Researcher: The target is a bacterial Fido domain-containing protein: MTEPRWLTAEEIKVAHERQLVRFGGPPGLRDENALESALGRSVNRWRYEDGDLASLAAAYAFGLARNDAFIDGNKRIAFVAMTLFLRLNNIAFLPDQAEATRMILGLAASEIDEDGLTRWIRDNWPAA

The starting nanobody, numbered sequentially along its chain, is: QWQLVESGGGLVQAGGSLRLSCTASGFTFRLHHMGWYRQTAGNEREWVAFIFDDGSAFYADSVKGRFTISRDNAKNTVYLQMNSLKPEDTAVYYCATRPAPDLLRRMYWGQGTPVTVSS

Here is the predicted structure of the unmutated complex.
Amino acid sequence: MTEPRWLTAEEIKVAHERQLVRFGGPPGLRDENALESALGRSVNRWRYEDGDLASLAAAYAFGLARNDAFIDGNKRIAFVAMTLFLRLNNIAFLPDQAEATRMILGLAASEIDEDGLTRWIRDNWPAA
Amino acid sequence: QWQLVESGGGLVQAGGSLRLSCTASGFTFRLHHMGWYRQTAGNEREWVAFIFDDGSAFYADSVKGRFTISRDNAKNTVYLQMNSLKPEDTAVYYCATRPAPDLLRRMYWGQGTPVTVSS
């Protein structure tokens, strides 16, 4: 597989700021290292674990939802990062919004694991 | 249907104080985050203060130490105590709410209460 286009911390911070404009909530990054660790999860999976785009998108969502890098909007940015990563890699991923919300909430609450999210992304893959 | 009703705005001299109140109905108040925003003519709404459902409070740098946000879940009411007011605090102040568990719901807004701080 050709190396994917990766999300950067700068892109995530900009996306997070845009989410606050749209949805409200306090700004601020609580932990820069938590953000970098969350973003590194996908790169490491591709490099060492032979991941497909679905598994790499799920790794972004898992890292961002669980690491609590921001004061507010961690679940929302997890959803945004997952979908933005797929879009930047030419996958028009358009899941049902209510279902996507349940998946991200479940992931953050440890009711759904990363593999479960990966399977859900594959099950909702856009038609060719 | 959700309702937010702001009160407590008005005209005050610089250095004075006002207390804004916002009474909510139509939703489970204790499961919502609440906030105060303000807007001057020709500008986007500016975040002022935010209080999470668990009571954690956060403030814009421009109001830290002068403004205090609080909530009373028994009365479905959020407050903004504004002390040491400055002319630059002049704006329409909006109460706003968002459900704690909802990822994609935009803030729901009150109608606003005008505050004028004269020099």

Modeller: Every structure and outcome here comes from prediction rather than measurement.

Researcher: Explain briefly how M107R, in the binder's CDR3, changes binding.

Modeller: It is predicted to erode binding severely. Methionine rests against target loop residue G24, whereas the mutant has no reliable pose. A positive charge may be unwelcome so near target R22. The starting design remains the incumbent, our best so far.

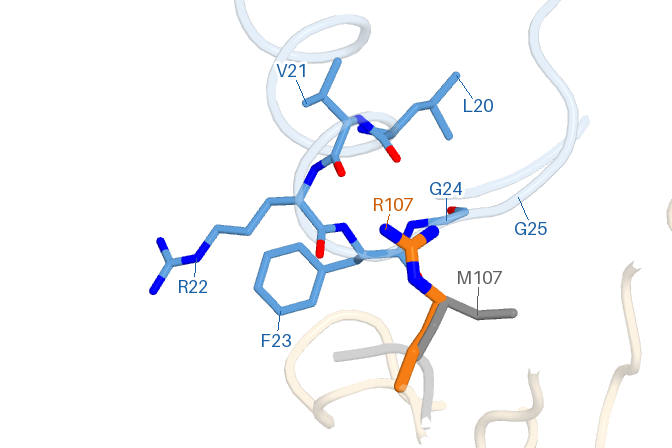
M107R laid onto the incumbent's pose beside target R22, F23 and G24, with the old side chain gray, the new one orange and target residues blue. In every panel, a dashed line is a polar contact in that particular model; the description keeps to bonds found in a majority of the models.

Researcher: Is the CDR3 mutant R98H going to bind worse?

Modeller: Yes, far worse, by prediction. Arginine forms a salt bridge with target D72, despite the like charge of target R76 nearby. Histidine, shorter and mostly neutral, probably cannot keep that bridge, though its placement is uncertain.

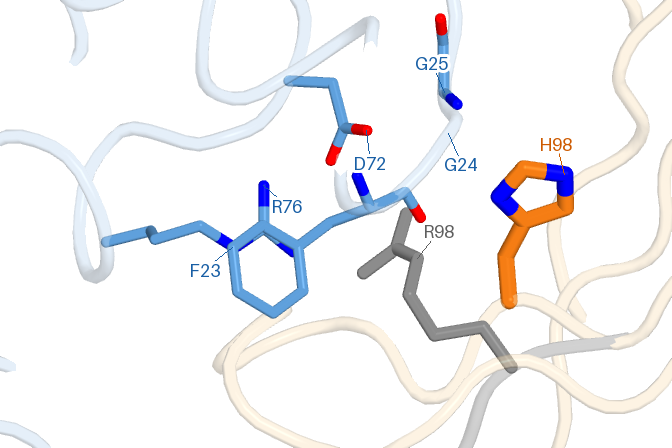
R98H laid onto the incumbent's pose, near target D72 and R76.

Researcher: Is binding better after M107T, or not?

Modeller: Not better; it is predicted to be worse. No dependable pose emerges, but short, branched threonine may fail to reach target G24 as methionine does.

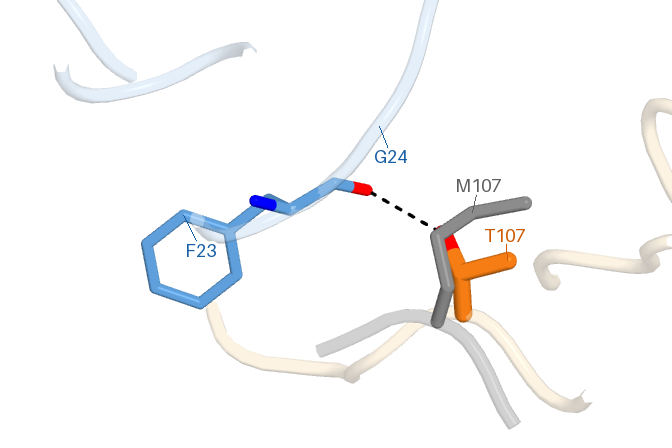
M107T with target F23 and G24.

Researcher: I'd welcome your opinion on whether F50L with F58Y, both in CDR2, pushes affinity up or down.

Modeller: Down steeply, in the model. Binder F50 lies against target G25 and P26, and binder F58 against target I71. Leucine gives up a flat ring suited to glycine and proline, while tyrosine brings a hydroxyl to a nonpolar contact. Either could be responsible, and the mutant cannot be placed with confidence.

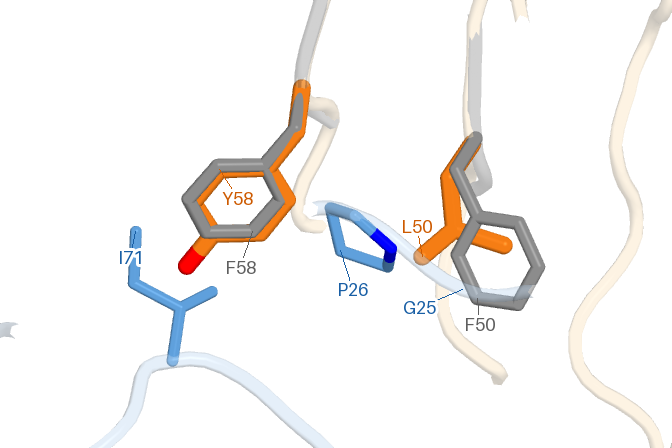
F50L and F58Y laid onto the incumbent's pose, with target G25, P26 and I71.

Researcher: Determine whether binding rises after R98T with R106E, both in CDR3.

Modeller: No, predicted binding falls. Binder R106 touches target F23 but sits near the positive target R22, so glutamate could relieve repulsion. Threonine, however, cannot make the salt bridge to target D72. That loss may dominate, but the pose is unresolved and the effects cannot be separated.

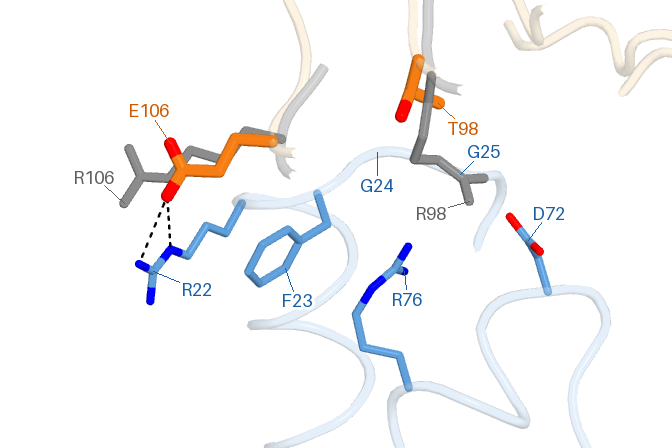
R98T and R106E with target R22, F23, D72 and R76.

Researcher: How does R106Y change binding?

Modeller: It erodes computed binding and leaves the pose uncertain. Tyrosine removes the like charge beside target R22, so that alone seems insufficient. Its rigid ring may fit against target F23 less easily than a flexible chain.

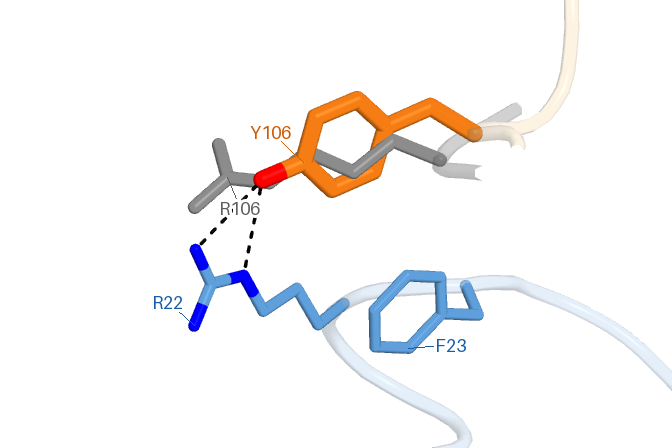
R106Y with target R22 and F23.

Researcher: Will the mutant combining R98Y and M107L bind worse?

Modeller: Yes, it is expected to. Tyrosine lacks the charge that pairs with target D72, and leucine puts a branched chain where methionine meets target G24. Without a trustworthy pose, neither can be singled out. The starting design is still the incumbent.

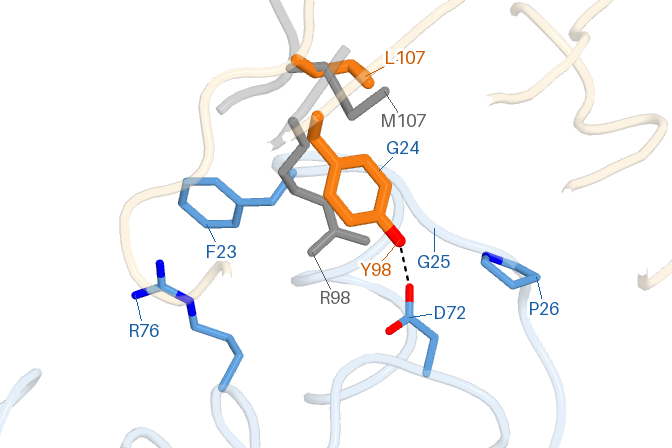
R98Y and M107L with target F23, G24, D72 and R76.

Researcher: Is binding better after L104F in CDR3, or not?

Modeller: Better, yes, as modelled. Leucine contacts only target Q97, while phenylalanine also reaches F79 and A100 on the target's helices. The larger ring probably fills a hydrophobic patch. Neighbouring binder L103 also gains target F79 and loses target L105. This mutant becomes the incumbent.

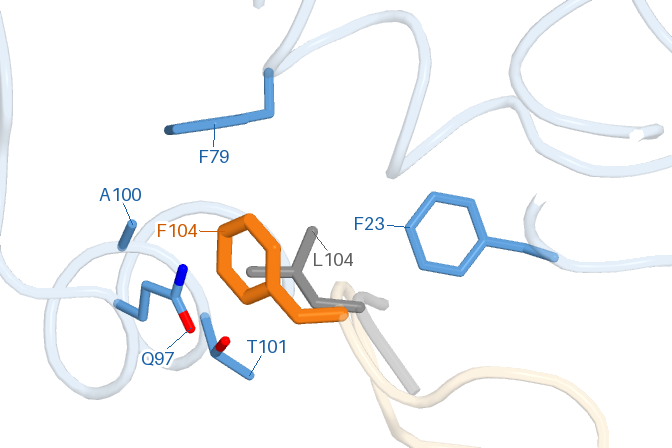
L104F with target F79, Q97 and A100.

Researcher: In your opinion, does F58I in CDR2 push affinity up or down?

Modeller: Down, the prediction says. Both side chains touch target P26 and I71, but binder F52 loses target P26. Meanwhile, binder R98 and M107 gain hydrogen bonds to the target backbone, so the contacts do not clearly explain the decline. Phenylalanine stays.

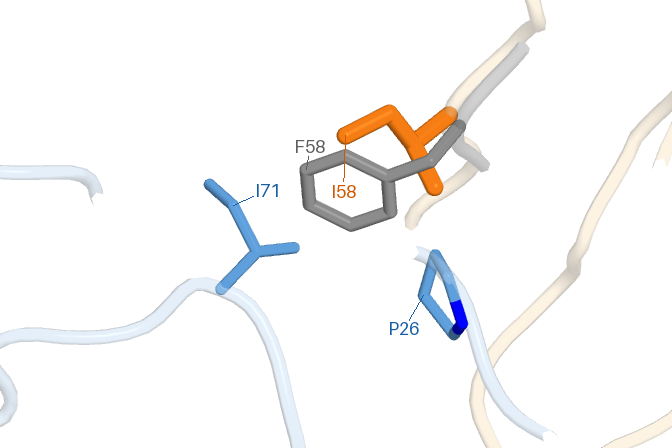
F58I with target P26 and I71.

Researcher: Determine whether binding rises after M107K.

Modeller: No, modelled binding falls sharply. The incumbent's methionine lies along target F23 and G24, whereas lysine yields no convincing pose. Together with the arginine result, this suggests that positive charge is poorly tolerated here.

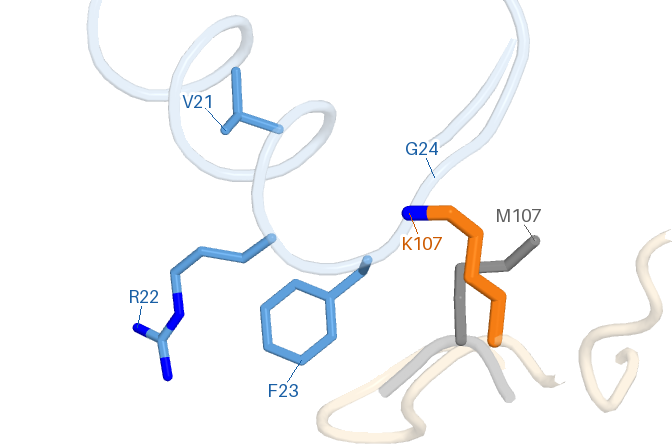
M107K with target R22, F23 and G24.

Researcher: Explain briefly what L103D in CDR3 does to binding.

Modeller: It is predicted to weaken binding greatly. Leucine nestles among target K75, R76, F79, T101 and I104, and its backbone hydrogen-bonds to that arginine. The mutant has no settled pose. Despite the positive neighbours, aspartate probably sacrifices hydrophobic packing and buries a charge.

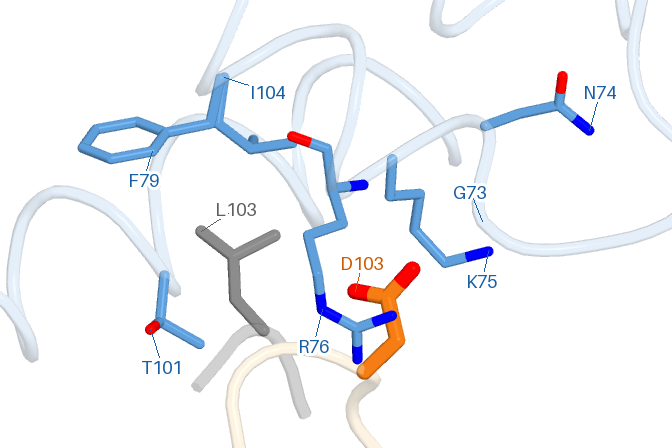
L103D laid onto the incumbent's pose, among target K75, R76, F79, T101 and I104.

Researcher: Is the CDR3 mutant with P101L and M107Q going to bind worse?

Modeller: No, better, according to the model. Proline only grazes target L105, whereas leucine packs against it. Glutamine keeps methionine's contacts with target F23 and G24, and its backbone hydrogen-bonds to that of target R22. Binder R98 also gains packing against target F23 and a hydrogen bond to its backbone. Added hydrophobic contact and a better-seated loop could both contribute. Both replacements join the incumbent.

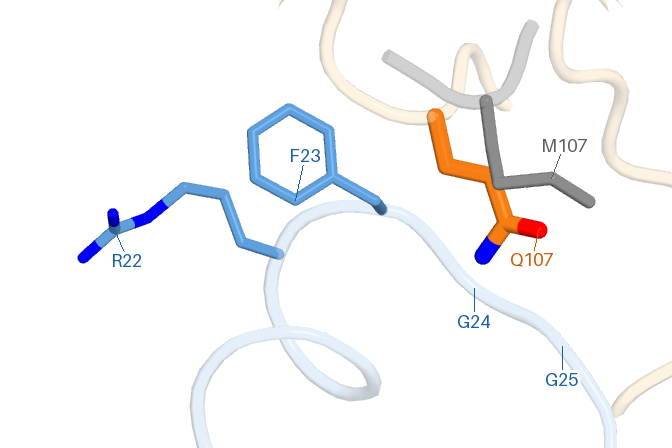
M107Q with target R22, F23 and G24.

Researcher: Is binding better after R98Q with L103E, or not?

Modeller: Not better; computed binding is far worse, with no credible pose. Glutamine forfeits the salt bridge to target D72, and glutamate puts charge where leucine packs against the target's helices. Both echo earlier losses, though their shares are unknown.

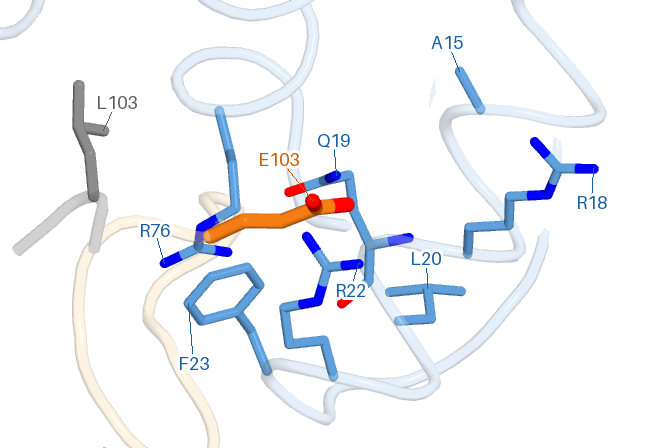
L103E laid onto the incumbent's pose, with target Q19, R22, F23 and R76.

Researcher: What is your view of F52Y in CDR2 with F104I in CDR3: affinity up or down?

Modeller: Far down, by prediction. Tyrosine keeps the contacts with target P26 and D72 and adds a hydrogen bond to the latter. Isoleucine retains target Q97 but loses F79 and A100, and binder R98 loses its hydrogen bond to target F23. The missing ring at binder position 104 is a plausible cause, though not an isolated one. Neither replacement is kept.

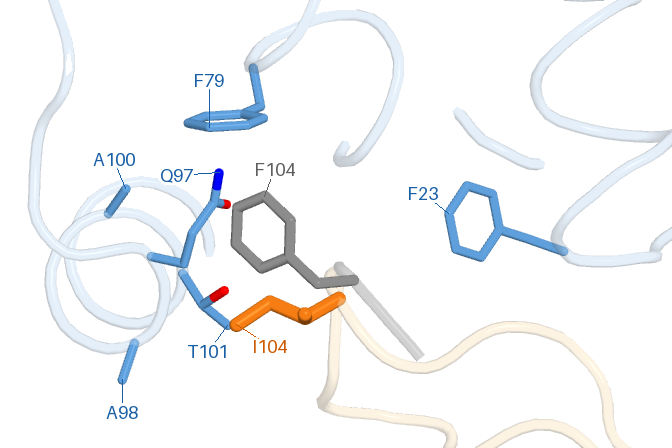
F104I with target F79, Q97 and A100.

Researcher: Determine whether binding rises after R105Q with R106E, both in CDR3.

Modeller: Yes, predicted binding rises. At binder position 105, either residue merely brushes target F23. At 106, glutamate turns repulsion from target R22 into a salt bridge, still lies against that residue, and also contacts target F23. Charge pairing is the likely explanation, though R105Q may contribute. This suggests that the earlier loss with R106E owed more to its partner, R98T. Both new replacements are kept.

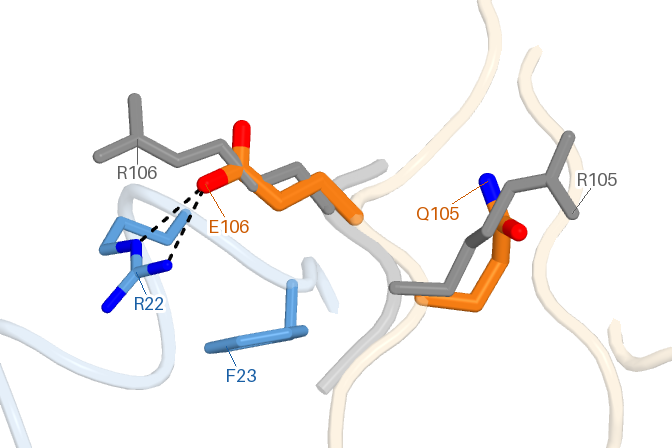
R105Q and R106E with target R22 and F23.

Researcher: Which design ranks highest overall?

Modeller: The one carrying P101L, L104F, R105Q, R106E and M107Q. It has a confidently modelled interface and is predicted to bind far better than the start: QWQLVESGGGLVQAGGSLRLSCTASGFTFRLHHMGWYRQTAGNEREWVAFIFDDGSAFYADSVKGRFTISRDNAKNTVYLQMNSLKPEDTAVYYCATRPALDLFQEQYWGQGTPVTVSS

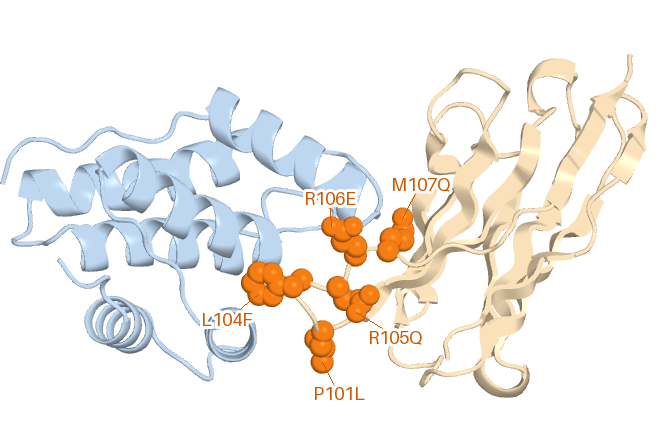
The whole final complex, with the target pale blue, the binder pale orange and side chains that differ from the start as orange spheres.

Researcher: What does this target want from a binder?

Modeller: Against the target's helices, the predictions favor hydrophobic CDR3 residues: leucine at 103, phenylalanine at 104 and probably leucine at 101. They favor arginine at binder 98 for target D72 and, on evidence from paired replacements, glutamate at 106 for target R22 and neutral glutamine at 107.

The target's loops are met by aromatics: binder F50, F52 and F58 gather around target P26. In the framework, binder W47 covers target P26 and P27, and binder Y37 hydrogen-bonds to the backbone of target G25, though neither is varied here.

In the binder, the predictions argue against positive charge or threonine at 107, acidic residues at 103, tyrosine at 106, replacing R98, and trading the rings at 58 or 104 for smaller aliphatic side chains.